# A minibinder against a Geodermatophilus anti-sigma-factor antagonist

The binder covered an exposed strand edge, the neighboring helix and the N-terminal stretch of an anti-sigma-factor antagonist from Geodermatophilus. Every structure and every shift in binding described here came from computation, with nothing measured.

Target: MPVLSWDAAGPRHGGPQSFQVRIDLVGCRVDLAGHLDRRTVHLLHDAISTLLLTDGDTWVVDASHVTACDPAGIRGLGTAYRRALRHDRRLGLTGAPPFLHQELIRLRLDHHLLDGDRAATVPDPLSV

Starting binder, 84 residues: QEKILIKFFLSLFIRYLEYPDDPDVQLQFRKNPDGTASIKFQYYDDKGEPTYVTARISKKDFKKLIKSIPKLKVKALIRKIKKK

Predicted starting complex, target first:
Amino acid sequence: MPVLSWDAAGPRHGGPQSFQVRIDLVGCRVDLAGHLDRRTVHLLHDAISTLLLTDGDTWVVDASHVTACDPAGIRGLGTAYRRALRHDRRLGLTGAPPFLHQELIRLRLDHHLLDGDRAATVPDPLSV
Amino acid sequence: QEKILIKFFLSLFIRYLEYPDDPDVQLQFRKNPDGTASIKFQYYDDKGEPTYVTARISKKDFKKLIKSIPKLKVKALIRKIKKK
Repeated sequence: MPVLSWDAAGPRHGGPQSFQVRIDLVGCRVDLAGHLDRRTVHLLHDAISTLLLTDGDTWVVDASHVTACDPAGIRGLGTAYRRALRHDRRLGLTGAPPFLHQELIRLRLDHHLLDGDRAATVPDPLSV
Repeated sequence: QEKILIKFFLSLFIRYLEYPDDPDVQLQFRKNPDGTASIKFQYYDDKGEPTYVTARISKKDFKKLIKSIPKLKVKALIRKIKKK
């Protein structure tokens, strides 16, 4: 088997439609890269399911390398948050790029997903 | 608990078992310096786009997954036959 790189995945690794999920069951986190949309959101749900194997009460989804997110992807993040709460865990979203941050604010999901330590309530220079 | 992890990797494992010589479907295991293990799948989705799924798991969970491989191979063979 060829040795594959385990470095952090970024959107530069593949085309705009490539997708990566990195699951860390030791650190209770999931890292996403690429397009989070109707075609890929099932991988987020499966990854969140594996976090139920951990004892951590705080789950982290890192979206710093998400390059596109359609309405199904947004709803998937909301679903993941509610699922964590149902199982007595709290899910926080970190590193959301400006376009995703703006969508979450517009849909009033920022207080749920971005409220890990109040970073979501600080005014963000969303236009860059 | 164990069933969730096995179910997640079973679908990827079946794809690997069906096409063991396909260079577009890759499965790798790595032991990390801290004693945990990493599993990496690389495959192409229905649209031909590359998909990368990796997992970092504890040594204990890795041992459980490895012990489950013969049962997973039987399940994969049954699913392959049913696809006919």

The binder's strand 3 paired through its backbone with target F19, V21, I23 and L25. Its helix 1 lay against the target helix bearing D46, T50 and L53, while strands 1 and 2 met target L4 and W6. Each design was built on the incumbent, the best so far, and compared with it. All changes were to the binder.

## Helix 1 and the three strands

Carrying F8->K, R30->N and S38->A, the binder was predicted to interact far more weakly than the incumbent. F8 had rested on target I23, D46 and T50, and both R30 and S38 on target W6. No reliable pose emerged. Putting a charge into the phenylalanine's partly nonpolar site may have been costly, but the three changes could not be separated.

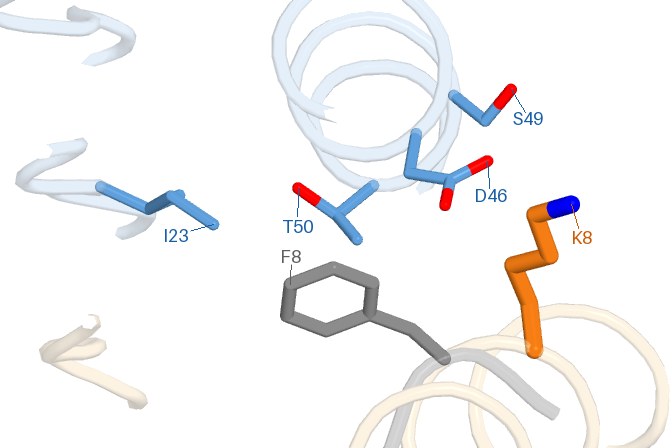
F8->K near target I23, D46 and T50, with the variant laid onto the earlier pose (old side chain gray, new orange, target residues blue). Each close-up shows one of several predicted models, with close polar atoms joined by dashes; a bond that most other predictions lack is treated as absent in the text.

The predicted grip of the F8->Y variant loosened. Tyrosine reached the same target residues, I23, D46 and T50. Binder I4 gained target L53, but binder Q28 and T54 lost their side-chain contacts with target L4 and W6, respectively. The site plausibly accommodated an added hydroxyl poorly.

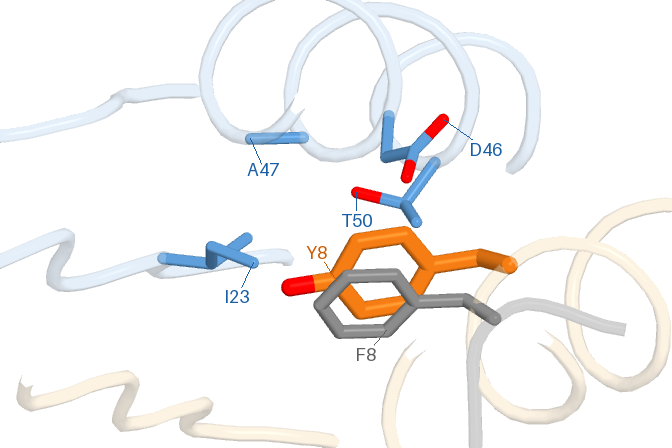
F8->Y beside target I23, D46, A47 and T50.

Together, R30->L, V53->W and T54->D greatly weakened predicted affinity, leaving no dependable pose. R30 and T54 had both touched target W6, T54 had paired with the backbone of target V21 and I23, and V53 had grazed target V21 and L43. Tryptophan may have crowded the junction, and aspartate is a poor strand former, though neither was tested alone.

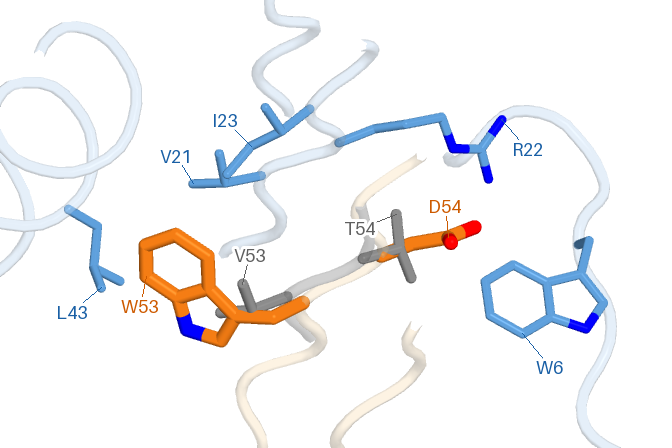
T54->D and V53->W near target W6, V21, I23 and L43, with the variant laid onto the earlier pose.

Against the incumbent, L5->Q with Y16->M was computed to bind more weakly. Leucine had touched only target L53; glutamine added target T50 and L52, hydrogen-bonding to the latter's backbone. Position 16 made no lasting contact either way. The pose moved, binder F9 gained target T50, and binder Q28 lost its packing against target L4. New contacts did not amount to a better design.

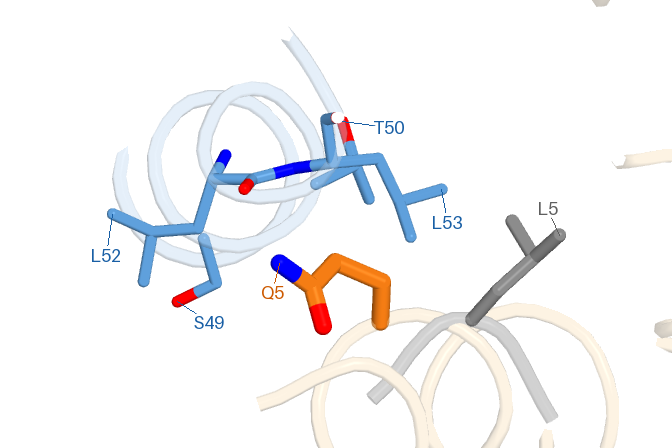
L5->Q beside target T50, L52 and L53, with the old binder laid onto the new pose.

After R30->E, the modelled interface was plausibly as stable as before. Glutamate gave up the arginine's contact with target W6. Binder S38 also left that ring, while binder Q42 reached it and binder I4 gained target L53. R30 seemed dispensable, perhaps because other residues could cover the tryptophan.

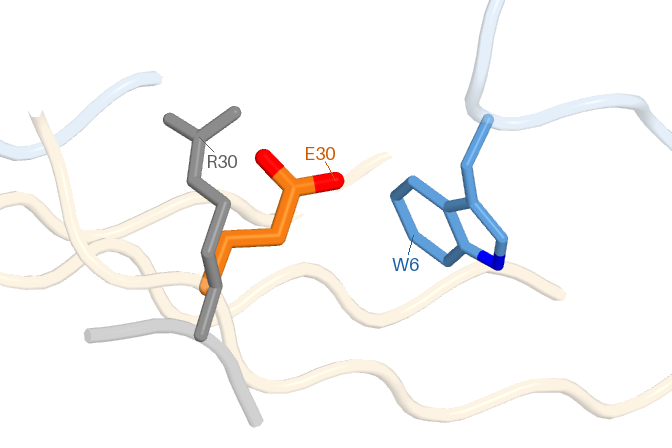
R30->E beside target W6.

The combination of L5->Q, Y16->H and Q26->M was predicted to reduce affinity. L5 had met target L53, Q26 had met target L4, and Y16 had no stable partner. The new pose was too uncertain to interpret. Both designs with Q5 had fallen short, but both had also replaced Y16.

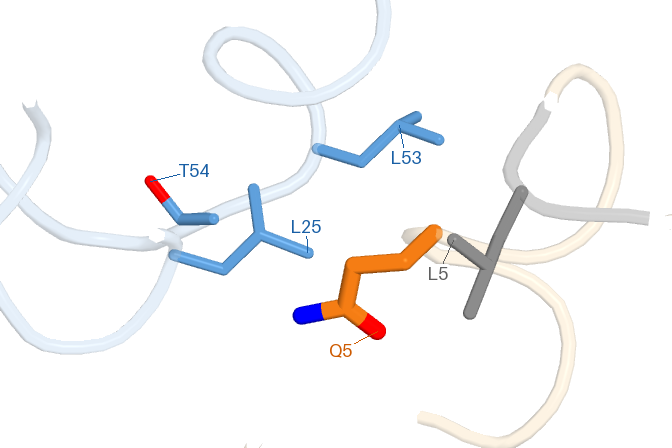
L5->Q near target L25, L53 and T54.

With L27->S, E49->K and T51->S, the binder formed a weaker predicted interaction, again without a trustworthy pose. L27 had brushed target M1, E49 had lain against target Q17, and T51 had skimmed target F19 and L43. The serines removed nonpolar bulk from two strands, possibly loosening the binder's own sheet.

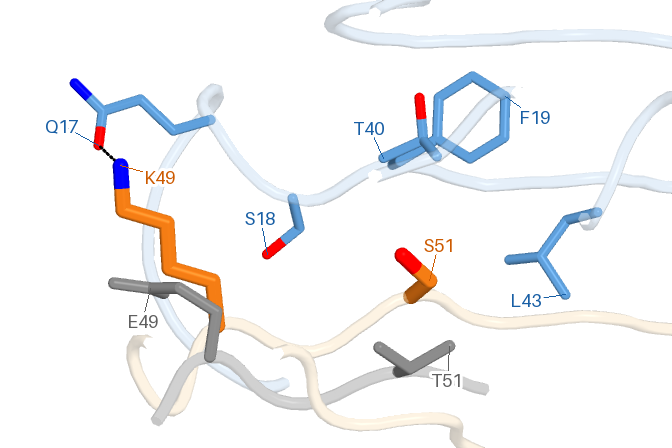
T51->S and E49->K near target Q17, F19 and L43.

The modelled grip tightened with L5->A and V53->I, and this design became the incumbent. Alanine kept target L53 and added T50, while isoleucine added a light touch on target I23 to those on V21 and L43. Binder E2 and F9 gained target L53 and T50, respectively. A smaller residue may have let the helices settle together while a larger one filled space by the strand, but the credit belonged to the pair.

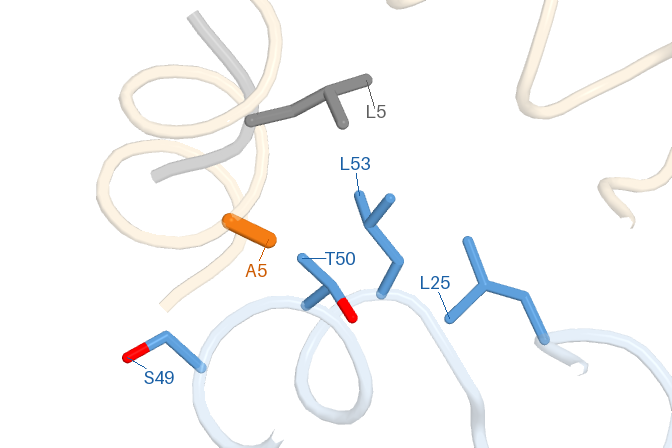
L5->A beside target L25, S49, T50 and L53.

Q26->L, T36->M and Q42->I sharply lowered predicted affinity. Q26 had contacted target L4, T36 had only grazed target V26, and Q42 had no persistent partner. Making all three more hydrophobic yielded no credible pose, and the old contacts did little to explain so large a loss.

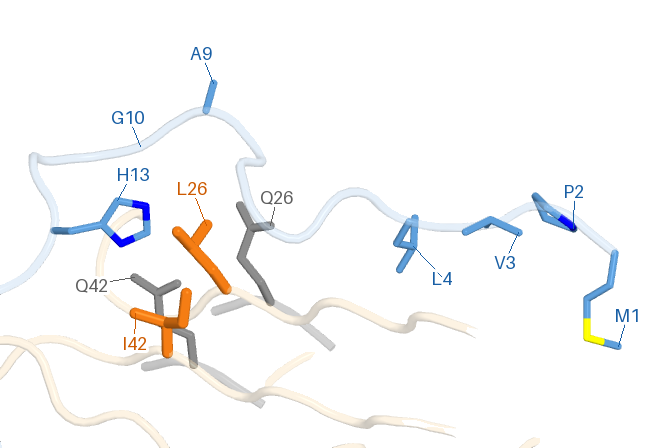
Q26->L and Q42->I near target M1, L4, A9 and H13.

## Strand 3, the preceding loop and helix 1

Relative to the incumbent, T51->V came out stronger in the prediction and was carried forward. Valine, like threonine, only skimmed target F19 and L43, and binder K47 regained contact with target R39. Exchanging a hydroxyl for a methyl preserved the branched shape that suits a strand and probably matched those nonpolar neighbors better.

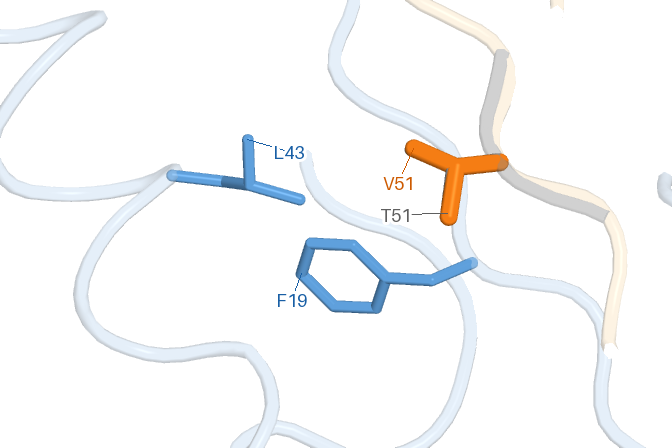
T51->V beside target F19 and L43.

Following Y16->R, the computed interface was plausibly less stable. Neither side chain held a contact with the target, so the contacts offered no explanation. Tyrosine may have supported the binder's own fold.

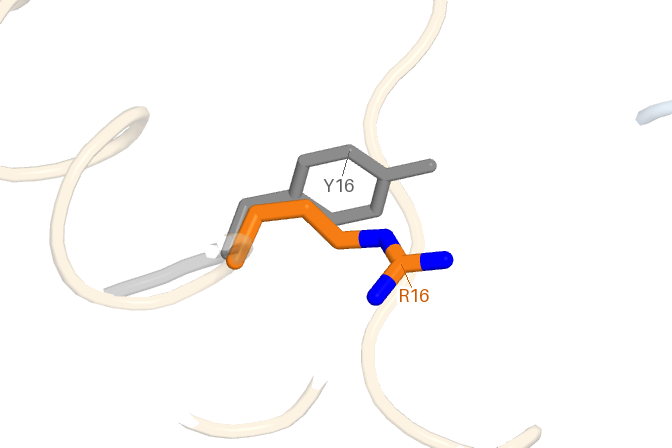
Y16->R, with no target residue close enough to be drawn.

K47->D was about neutral for predicted affinity. Lysine had lain against target R39 despite their shared positive charge, whereas the shorter aspartate hardly reached it. Removing the apparent repulsion brought neither a salt bridge nor a gain.

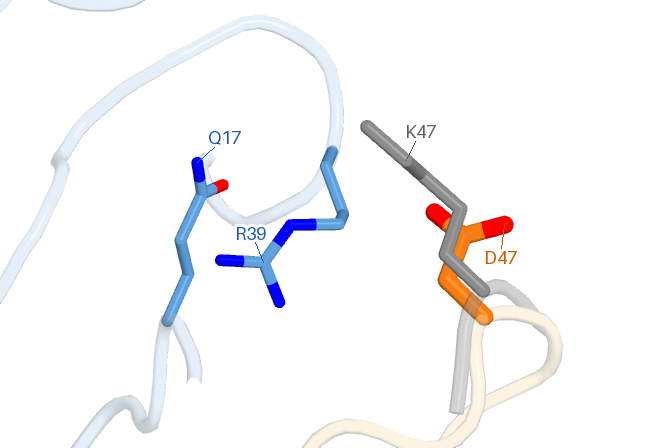
K47->D near target Q17 and R39.

Carrying E49->R, the binder roughly matched the incumbent in modelled binding. Arginine kept target Q17 and added R39, bringing like charges together. Binder D45 lost a salt bridge to target R39, while binder I6 gained target L53. Gains and losses may have cancelled.

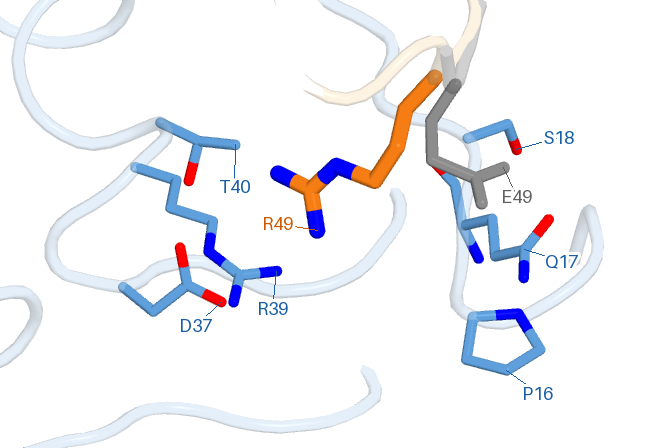
E49->R near target Q17, D37 and R39.

With E49->R, V51->I and Y52->I, the predicted grip neither tightened nor loosened appreciably. R49 added target S18 and a salt bridge to target D37, though it stayed near target R39. I51 engaged target L43 more fully, and I52 preserved the tyrosine's contact with target Q20 and backbone bonds to F19 and V21. Possibly offsetting the gains, binder K40 lost its hydrogen bond to target S5, and binder D45 its salt bridge.

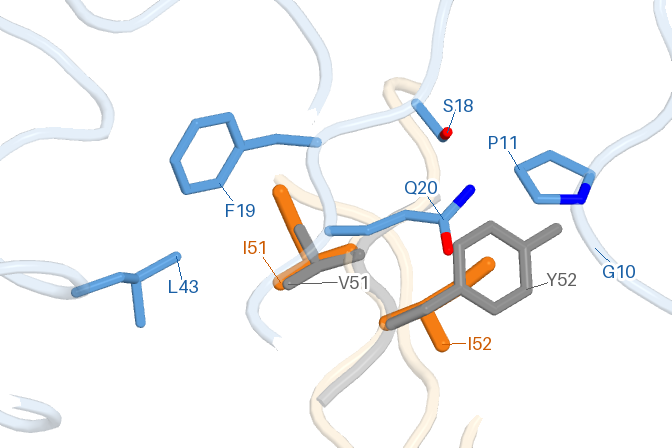
Y52->I and V51->I near target F19, Q20 and L43.

## Helix 1 and the paired strand edge

I6->T, L10->M and Y52->I improved predicted affinity, giving a new incumbent. Threonine settled against target L53, which isoleucine had only brushed. Position 10 remained off the interface, and I52 retained the tyrosine's contacts. Binder F8 picked up target I23 and L43, suggesting a better seated helix. No single change could be credited, and Y52->I had already appeared in a neutral design.

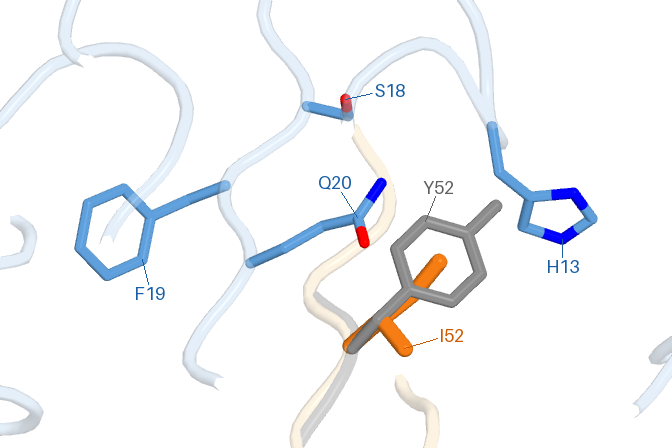
Y52->I beside target S18, F19 and Q20.

Compared with that incumbent, Y16->R, E49->R and S58->L gave weaker computed binding. Position 16 still had no partner, R49 added target S18 while sitting near the like charge of target R39, and leucine firmed up the serine's faint contact with target V26. Binder F8 lost target I23. Y16->R was the likeliest cause, having been unfavorable alone.

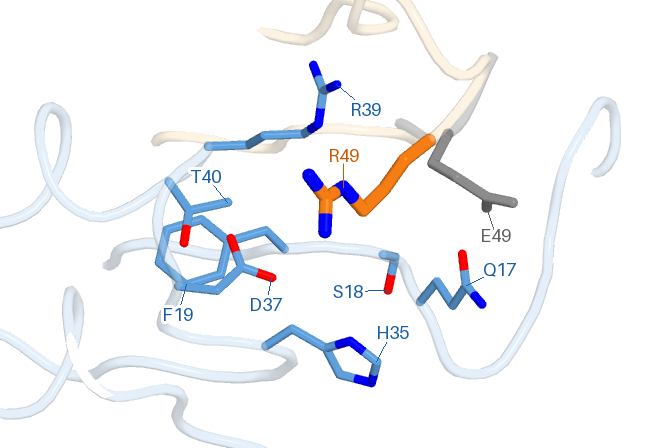
E49->R near target Q17, S18, D37 and R39.

After D46->N and R56->M, the predicted interface was plausibly far less stable. Binder D46 had formed a salt bridge with target R39, and binder R56 another with target D24; the neutral replacements lost both. M56 kept the backbone bonds to target I23 and L25 and still touched D24, but lost V26. The pose shifted and binder F8 left target L43. The charge pairs may have anchored opposite ends of the strand, though their separate shares were unknown.

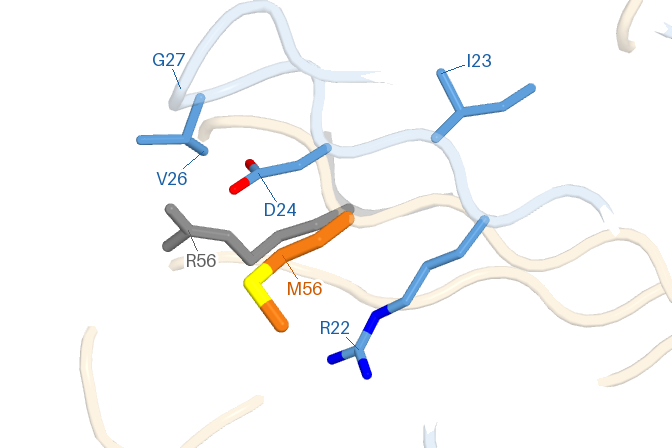
R56->M near target I23, D24 and V26.

A55->V was modelled as affinity-reducing. Alanine had just reached target I23, whereas valine pressed against both I23 and L25. Meanwhile, binder F8 lost target I23 and L43, and binder F9 lost target L25. The added bulk apparently displaced the phenylalanines from their shared patch.

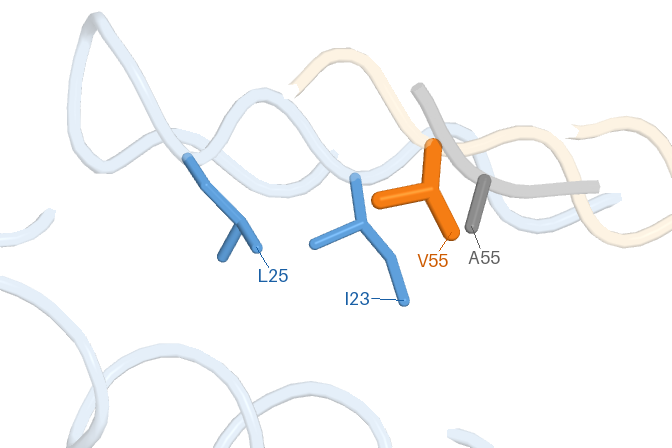
A55->V beside target I23 and L25.

## What this target wants from a binder

The best design carried L5->A, I6->T, L10->M, T51->V, Y52->I and V53->I. It was predicted to bind far better than the starting binder, with a confidently modelled interface.

Final binder: QEKIATKFFMSLFIRYLEYPDDPDVQLQFRKNPDGTASIKFQYYDDKGEPVIITARISKKDFKKLIKSIPKLKVKALIRKIKKK

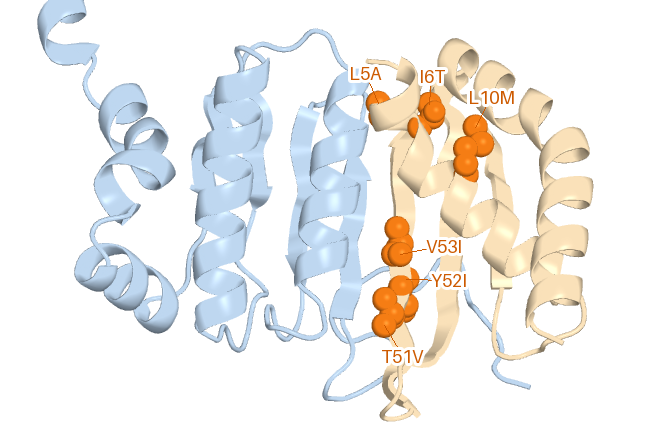
The final complex, with the target pale blue, the binder pale orange and side chains that differ from the start as orange spheres.

The predictions favored a strand paired, through binder positions 50, 52, 54 and 56, with the target's F19 to L25 edge. They favored branched nonpolar residues at binder 51, facing target F19 and L43, and, less certainly, at 53. Binder 55 did better as alanine, apparently leaving room for binder F8 and F9 against target I23, L25, L43 and T50. The compact binder residues A5 and T6 suited target L53, although each arrived with other changes.

The predictions also favored keeping an acid at binder 46 for target R39 and a base at 56 for target D24, on the evidence of their joint removal. Target L4 and W6 stayed covered by binder Q26, Q28, R30, S38 and K40, and charge reversals at binder 30, 47 or 49 alone made little difference. The changes to avoid, by these predictions, were a polar group on binder F8, extra bulk at 55, loss of both salt bridges, and replacement of Y16, particularly by arginine, even though it lay off the interface.